Interviewer: A binder for this site must cover exposed hydrophobic groups while satisfying the charged and polar groups around them. The target is the UPF0102 protein ENL23_02985, from unclassified Candidatus Bipolaricaulota, and the binder is a nanobody, each numbered sequentially along its chain.

Target: MNRRERIGKEGERAACEYLHKEGYSLIERNWRCPFGEIDIIARDGDTLAFVEVKRRSRSGYGGAEGALTLHKQRRIVAAARMYLSQVESDLPVRFDLVAIEKGRLSLFKSAFELEDRCTPTL

Starting nanobody: QVQLQESGGGLVQSGGSLRLSCAASRNGSRLLYAGWYRQAPGNQRELVASIDTLDFTNYVDSVKGRFTISRDIAENTVYLQMNSLNPEDTAVYYCKGLVRGSGTLRDYWGKGTQVTVSS

Backbone model:
């Protein structure tokens, strides 16, 4: 395991431990499909949460701290739709974000939504 | 068709031990998250212990230090080791699990197994 893979796994492990403390139960990690990847799939009570883990560099003096671009959001949603298409599930879904900045973790529930009404008029 | 099968219940003296098992029966299914719940007469079903895919566990305070939840991925089975049992542990114990099957991701309940602790 090279250094970058080890650091990435350590950050995801920290996010998993953090989510556990927040009451989540972990289902899957690093789920991949042709459209993208979901970092963590977890359960928060009766909700199925698709969780993105985002690490900020020390030079990342960010505006919109949710610096999760619309492009990235669309890729996560596409991956989640693929996951959901492969299983029949009654659980409501939510998209969450765990941000890691200088070792500090923050949880943002419902960081973005699955838009059924994403029309061109916008 | 997925079924959760509990076993290991029974009658035991106070201070004794029991080991409960919960296995997902369908070949090709995977038990991802599981919890043990119990229900005494007149009470609501309550969570006792849970374990997730990374082996993070939760316990209700009344069983901490006495009960241990664990799982065997290869056997698709979750266990509850119950030590230092007392009469207040008497209940029907239910397994609830999130199972990924062929084309499904659903919660299932087992039918329950009786645990009776005599004084």
């Amino acid at each position: 395991m090279n250094r970058r893979e080890r650091i990435g796994k350590e950050g995801e492990r920290a996010a998993c431990e953090y989510l556990h403390k927040e009451g989540y139960s972990l289902i899957e990690r690093n789920w991949r499909c042709p459209f993208g990847e979901i970092d963590i799939i977890a359960r928060d009570g009766d909700t199925l949460a698709f969780v993105e883990v985002k690490r900020r560099s020390r030079s990342g003096y960010g505006g919109a701290e949710g610096a999760l671009t619309l492009h990235k959001q669309r890729r996560i949603v596409a991956a989640a739709r693929m996951y959901l298409s492969q299983v029949e599930s009654d659980l409501p879904v939510r998209f969450d974000l765990v941000a890691i900045e200088k070792g500090r973790l923050s949880l943002f529930k419902s960081a973005f939504e699955l838009e059924d009404r994403c029309t061109p008029t916008l | 068709q997925v079924q959760l099968q509990e076993s290991g219940g029974g009658l035991v003296q106070s201070g004794g031990s029991l080991r409960l098992s919960c296995a997902a029966s369908r070949n090709g299914s995977r038990l991802l998250y599981a919890g043990w719940y119990r229900q005494a007469p007149g009470n609501q079903r309550e969570l006792v212990a849970s374990i997730d895919t990374l082996d993070f566990t939760n316990y209700v305070d009344s069983v901490k230090g006495r009960f241990t939840i664990s799982r065997d991925i290869a056997e698709n089975t979750v266990y509850l080791q119950m030590n230092s049992l007392n009469p207040e542990d008497t209940a029907v114990y239910y397994c609830k699990g999130l199972v990924r099957g062929s084309g499904t991701l659903r919660d299932y309940w087992g039918k329950g197994t009786q645990v009776t602790v005599s004084s």

What are the comparisons based on?

Designer: Every structure and every shift in binding is computed, with no measurement to confirm it. Each candidate is compared with the reference, the best design so far. The starting nanobody has no reliable pose, so its contacts are unknown.

Interviewer: Is p.Asn58Ser, in the binder's CDR2, likely to hurt the interaction?

Designer: No, predicted binding stays about the same. The pose remains uncertain with the shorter polar side chain, and the reference stands.

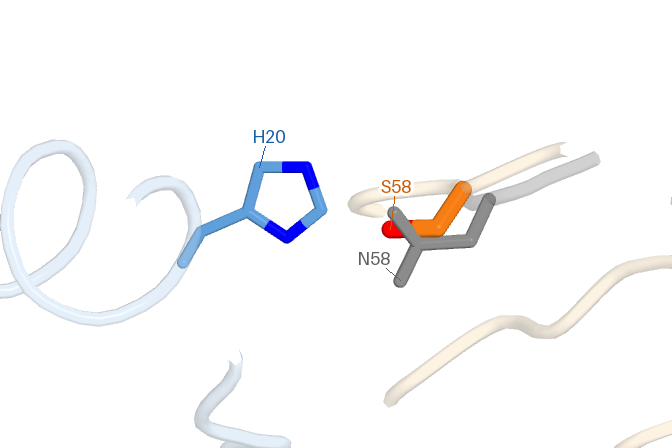
The p.Asn58Ser substitution is shown with target His20, with the old side chain gray, the new one orange and target residues blue. Throughout, dashed lines are the polar contacts of just the one model drawn; some don't hold up in repeat predictions, and the text doesn't count them.

Interviewer: True or false: p.Leu32Ile, in CDR1, binds less tightly than the reference.

Designer: True, as modelled. Isoleucine branches closer to the backbone, but without a dependable pose I can't say why that matters.

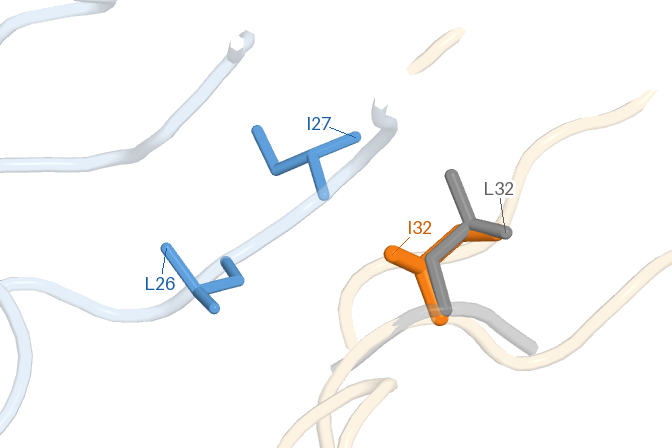
The p.Leu32Ile substitution is shown with target Leu26 and Ile27.

Interviewer: Would p.Asp52Val, in CDR2, change binding?

Designer: Yes, it is predicted to weaken it. A carboxylate gives way to a hydrophobic group, though no trustworthy contacts explain the loss.

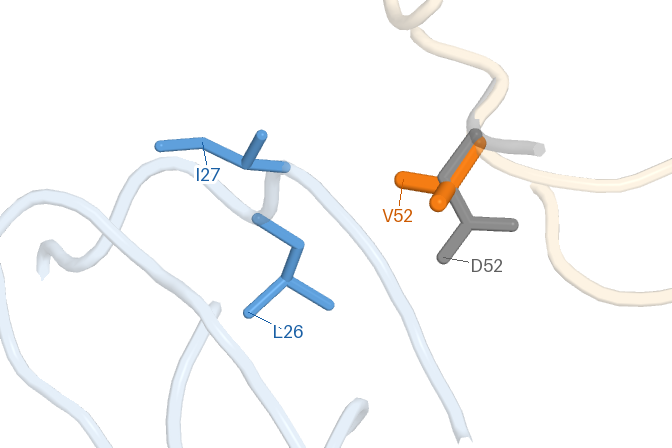
The p.Asp52Val substitution is shown with target Leu26 and Ile27, the old binder laid onto the new pose.

Interviewer: Does p.Phe56Ser, also in CDR2, reduce binding?

Designer: Yes, in the prediction. Losing a large nonpolar surface could be responsible, but the placement is still unresolved.

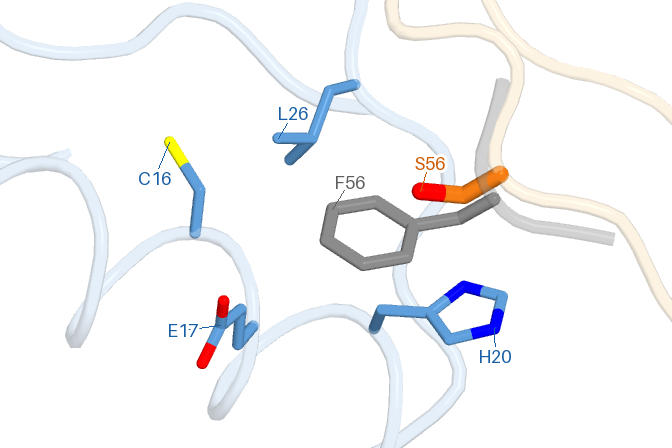
The p.Phe56Ser substitution is shown with target Cys16, Glu17, His20 and Leu26.

Interviewer: Is p.Phe56His expected to enhance or reduce affinity?

Designer: It is expected to reduce it, again with no settled pose. A smaller, more polar ring apparently cannot replace phenylalanine. The starting design remains the reference.

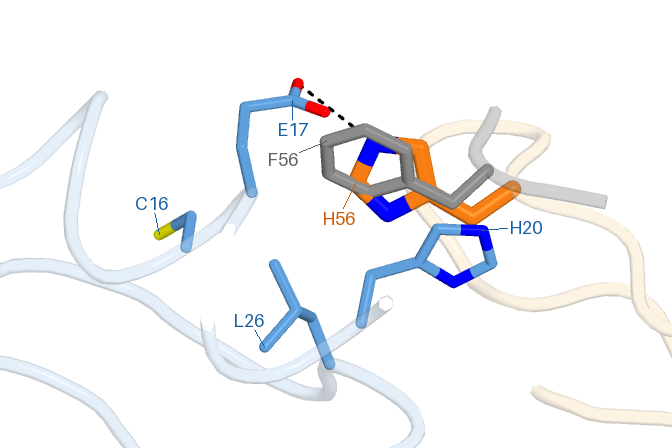
The p.Phe56His substitution is shown with target Cys16, Glu17, His20 and Leu26.

Interviewer: Is p.Leu98Phe, in CDR3, worse at binding than the reference?

Designer: No, it is predicted to be far better, and it becomes the reference. A credible pose emerges, with Phe98 against target Ile27, Arg43 and Leu91. The broad ring probably covers the two aliphatic residues and the arginine's side chain more fully than leucine can, anchoring the binder.

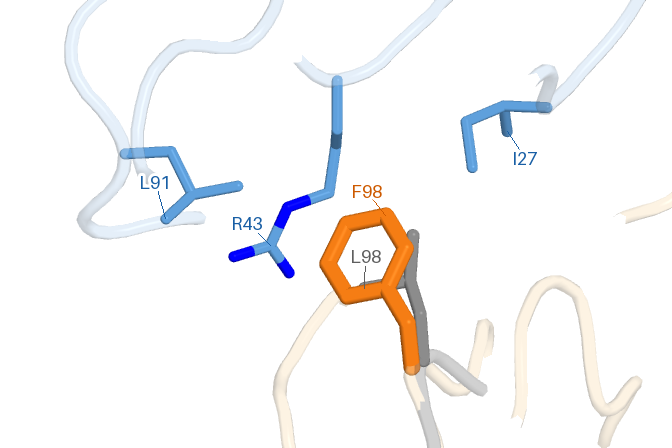
The p.Leu98Phe substitution is shown with target Ile27, Arg43 and Leu91.

Interviewer: In CDR2, Leu54 rests against target Cys16, Leu26 and Arg29. Is p.Leu54Ile likely to hurt?

Designer: Yes, it likely does. Ile54 keeps those partners, but binder Phe56 loses contact with target Leu26. Branching next to the backbone may nudge the loop out of its fit.

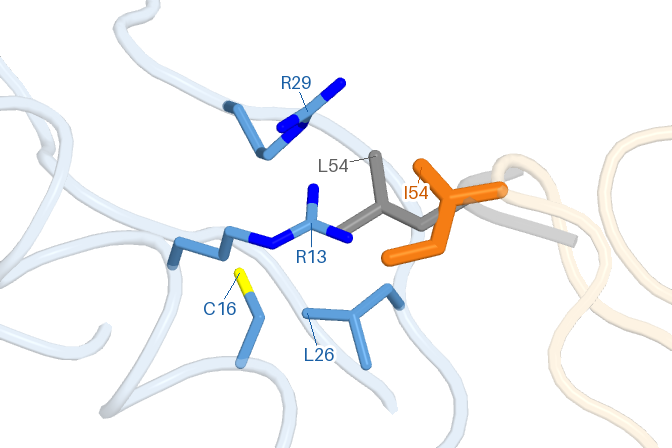
The p.Leu54Ile substitution is shown with target Arg13, Cys16, Leu26 and Arg29.

Interviewer: In CDR3, Leu105 contacts target Tyr83 and Val87 and makes a backbone-to-backbone hydrogen bond with Glu88. True or false: p.Leu105Trp binds less tightly.

Designer: True, and the predicted loss is large. The pose becomes unreliable. The rigid indole may be too bulky to sit here while the backbones stay paired.

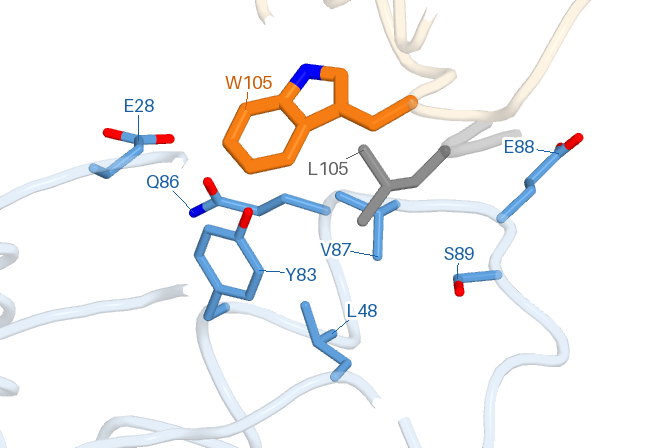
The p.Leu105Trp substitution is shown with target residues including Tyr83, Val87 and Glu88.

Interviewer: Binder Phe56 lies against target Cys16, Glu17, His20 and Leu26. Would p.Phe56Ile change binding?

Designer: Yes, modelled binding is much weaker, and the complex loses its defined arrangement. Hydrophobicity alone seems insufficient, so side-chain shape probably matters too.

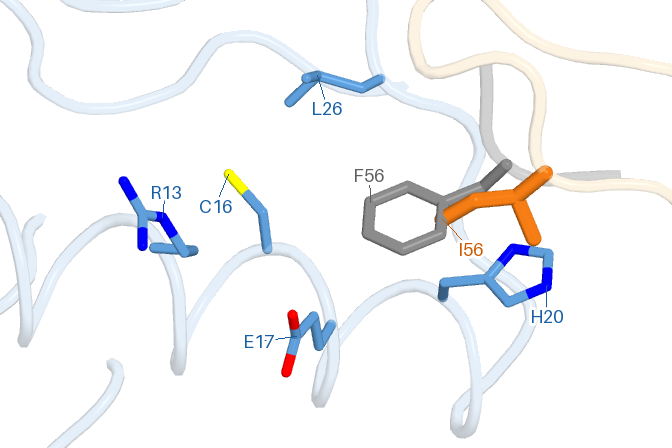
The p.Phe56Ile substitution is shown with target Arg13, Cys16, Glu17, His20 and Leu26.

Interviewer: Binder Asp52 touches target Ser25 and Leu26 and hydrogen-bonds to the Leu26 backbone. Does p.Asp52Gly reduce binding?

Designer: Yes, sharply in the prediction, and no dependable pose remains. Neither glycine nor the earlier valine can offer a side-chain hydrogen bond, which suggests that aspartate helps fix CDR2 against the target's strand.

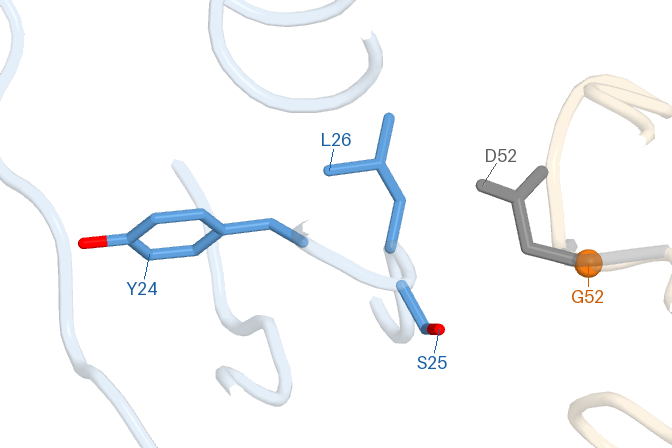
The p.Asp52Gly substitution is shown with target Tyr24, Ser25 and Leu26.

Interviewer: The next candidate combines p.Phe56Leu, p.Asn58Arg and p.Gly101Ala. Phe56 has the contacts just described, Asn58 only grazes target His20, and Gly101 in CDR3 has no lasting partner. Is that expected to enhance or reduce affinity?

Designer: It is expected to enhance it greatly, and all three carry into the new reference. Leu56 touches only target His20, and Ala101 makes no steady contact. Arg58 lies along target His20 and Gly23, hydrogen-bonding to Ser25 and to the backbones of His20 and Tyr24. Its long reach and multiple donors plausibly suit the carbonyls where the helix ends, but no substitution is isolated, so the credit belongs to the set.

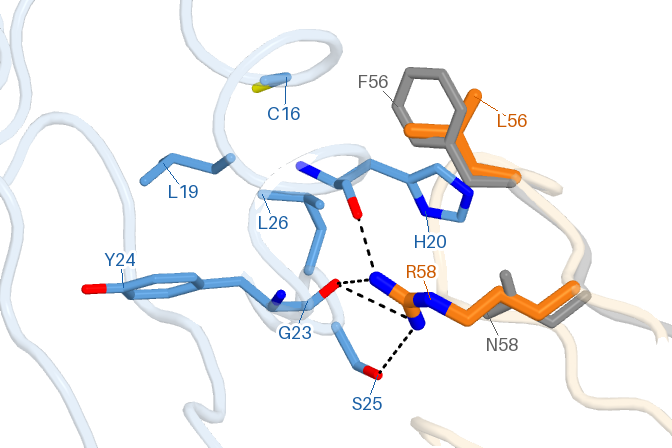
The p.Phe56Leu and p.Asn58Arg substitutions are shown with target residues including His20, Gly23, Tyr24 and Ser25.

Interviewer: In CDR2, Thr53 pairs its backbone with target Leu26, also hydrogen-bonds to the backbones of Leu26 and Ile27, and leans on Ile27. Is p.Thr53Trp worse at binding?

Designer: Yes, it is predicted to be worse. Trp53 keeps the backbone pairing and contacts target Ile27 and Glu28, but the other hydrogen bonds disappear. Extra surface apparently cannot make up for a small hydroxyl that satisfies the strand's edge.

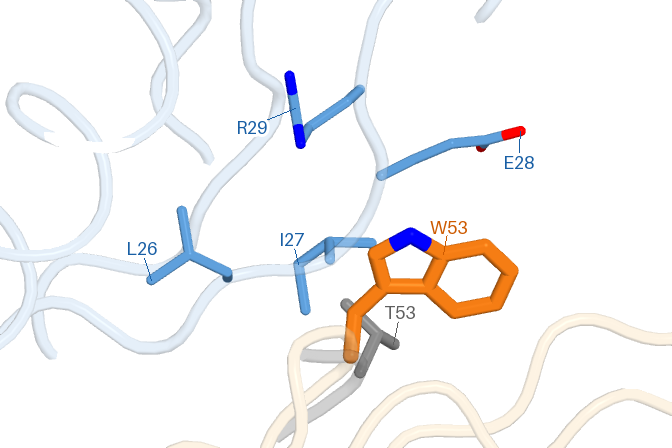
The p.Thr53Trp substitution is shown with target Leu26, Ile27, Glu28 and Arg29.

Interviewer: In CDR3, Thr104 just brushes target Val87 and Glu88. Is p.Thr104Arg likely to hurt?

Designer: No, the interaction probably stays the same, so the reference holds. Arg104 forms a salt bridge with target Glu88, but an exposed ion pair may barely repay the cost of shedding water and restraining a flexible side chain.

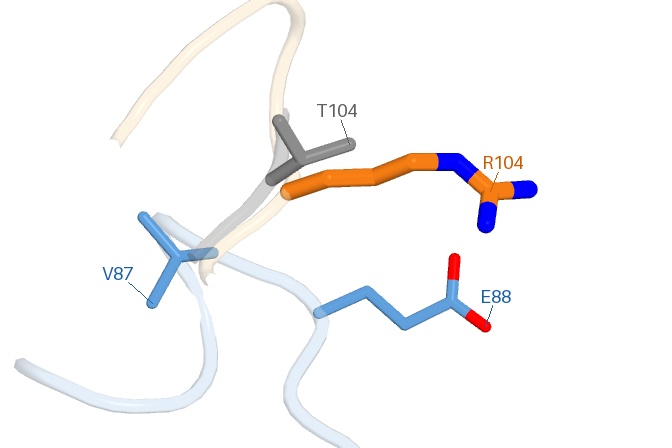
The p.Thr104Arg substitution is shown with target Val87 and Glu88.

Interviewer: Binder Leu32 now sits against target Ile27. True or false: p.Leu32Gly binds less tightly.

Designer: True, by prediction. Gly32 has no persistent contact. Since isoleucine also fared worse, leucine's particular shape may matter, for touching the target or for supporting CDR1.

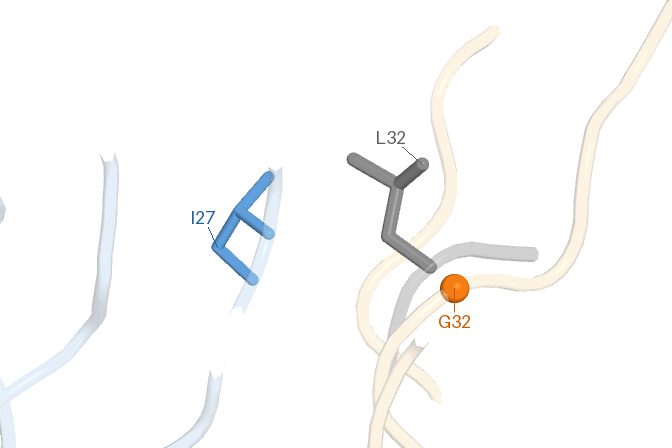
The p.Leu32Gly substitution is shown with target Ile27.

Interviewer: Its neighbor Tyr33 contacts target Ser25. Would p.Tyr33Ile change binding?

Designer: Yes, it is predicted to strengthen it, and this becomes the reference. Ile33 touches target Ser25, Ile27 and Arg43, joining the patch covered by binder Phe98. The compact hydrophobic group probably fits better there, even though binder Arg100 loses a salt bridge with target Glu28.

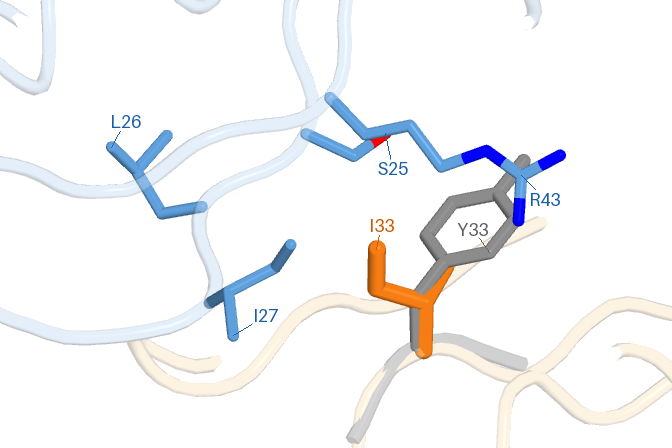
The p.Tyr33Ile substitution is shown with target Ser25, Leu26, Ile27 and Arg43.

Interviewer: Leu31 in CDR1 and Ser102 in CDR3 have no stable partners, and Thr104 skims target Val87 and Glu88. Do p.Leu31Ile, p.Ser102Gly and p.Thr104Arg together reduce binding?

Designer: No, computed binding holds, and the reference stays. Ile31 and Gly102 remain unengaged, and this time Arg104 only skims those same residues. Binder Arg100 trades a hydrogen bond with target Gln86 for the Glu28 salt bridge. These positions seem peripheral.

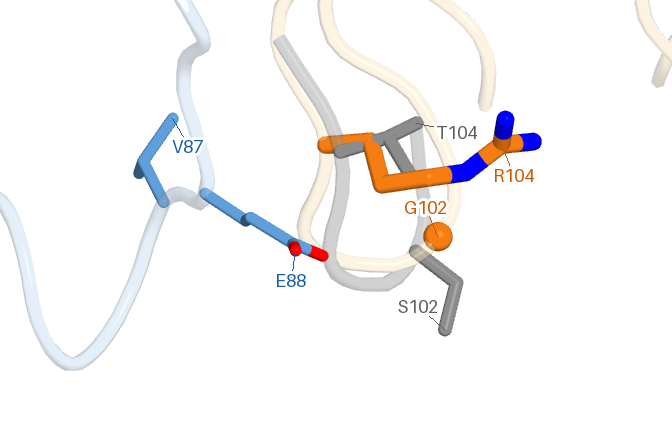
The p.Thr104Arg and p.Ser102Gly substitutions are shown with target Val87 and Glu88.

Interviewer: Consider p.Arg30Lys, p.Leu54Met and p.Leu105Gln. Arg30 in CDR1 lightly touches target Glu28, Leu54 meets Cys16, Leu26 and Arg29, and Leu105 contacts Val87 and pairs backbones with Glu88. Is the combination expected to enhance or reduce affinity?

Designer: Neither is expected, so it is not carried forward. Lys30 has no steady contact, and Met54 keeps leucine's partners. Gln105 preserves the Val87 contact and backbone pairing while adding a hydrogen bond to target Tyr83. Binder Arg100 again swaps target Gln86 for Glu28. Flexible side chains of moderate size seem tolerated at 54 and 105, although opposing effects could cancel.

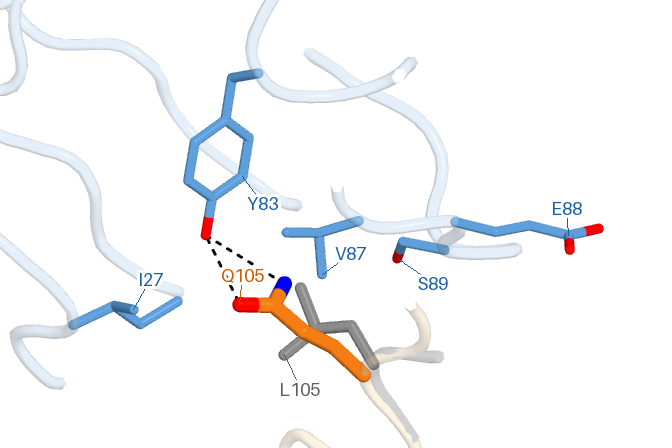
The p.Leu105Gln substitution is shown with target Ile27, Tyr83, Val87, Glu88 and Ser89.

Interviewer: Take p.Asp52Pro, p.Leu56Asn and p.Arg58Lys. Asp52 touches target Ser25 and bonds to the Leu26 backbone, Leu56 rests on His20, and Arg58 has its network around His20, Gly23, Tyr24 and Ser25. Is this candidate worse at binding?

Designer: Yes, far worse as modelled. Pro52 touches only target Ser25, and Asn56 stays on His20. Lys58 contacts His20 and bonds to the Gly23 backbone, but arginine's hydrogen bonds are gone. Binder Thr53 also loses its hold on target Leu26, while Leu32 gains contact with Ile27. The CDR2 hydrogen-bond network probably unravels, though no single substitution can be blamed.

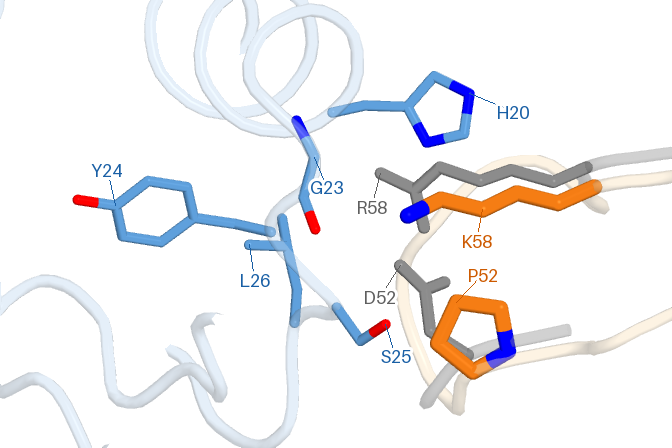
The p.Arg58Lys and p.Asp52Pro substitutions are shown with target His20, Gly23, Tyr24, Ser25 and Leu26.

Interviewer: Which design comes out best overall?

Designer: The one carrying p.Tyr33Ile, p.Phe56Leu, p.Asn58Arg, p.Leu98Phe and p.Gly101Ala. It is predicted to bind far better than the start, with a confidently modelled interface.

Final nanobody: QVQLQESGGGLVQSGGSLRLSCAASRNGSRLLIAGWYRQAPGNQRELVASIDTLDLTRYVDSVKGRFTISRDIAENTVYLQMNSLNPEDTAVYYCKGFVRASGTLRDYWGKGTQVTVSS

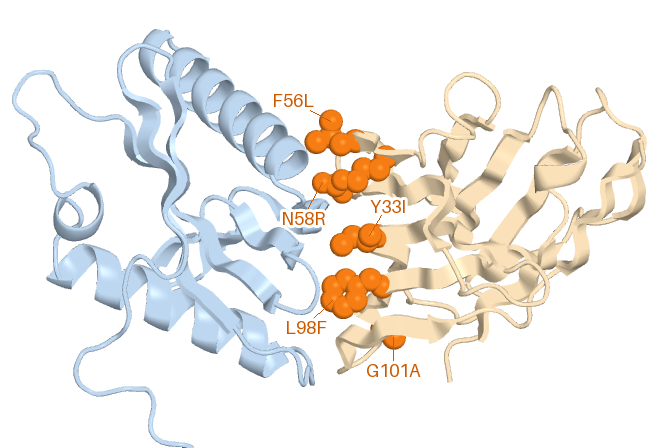
The whole final complex is shown with the target pale blue, the binder pale orange and the side chains that differ from the start as orange spheres.

Interviewer: What does this target want from a binder?

Designer: The predictions favor hydrophobic cover for target Ile27 and its surroundings, with an aromatic ring at binder position 98 and a compact aliphatic group at 33. They also favor polar partners for the target's backbone: Asp52 and Thr53 along Leu26 and Ile27, and, as part of a combination, Arg58 near His20 and Tyr24. Leucine suits binder positions 32 and 54, and accompanies Arg58 at 56.

In CDR3, Gly103 and Leu105 pair backbones with target Glu88, while Arg106 and Asp107 form salt bridges with target Glu88 and Arg43. Those bridges go untested, and adding another from position 104 brings no predicted gain.

The modelled results argue against tryptophan at 53 or 105, isoleucine at 32, 54 or 56, glycine at 32, and small polar groups at 56. They particularly discourage giving up the CDR2 side chains that hydrogen-bond to the target's backbone.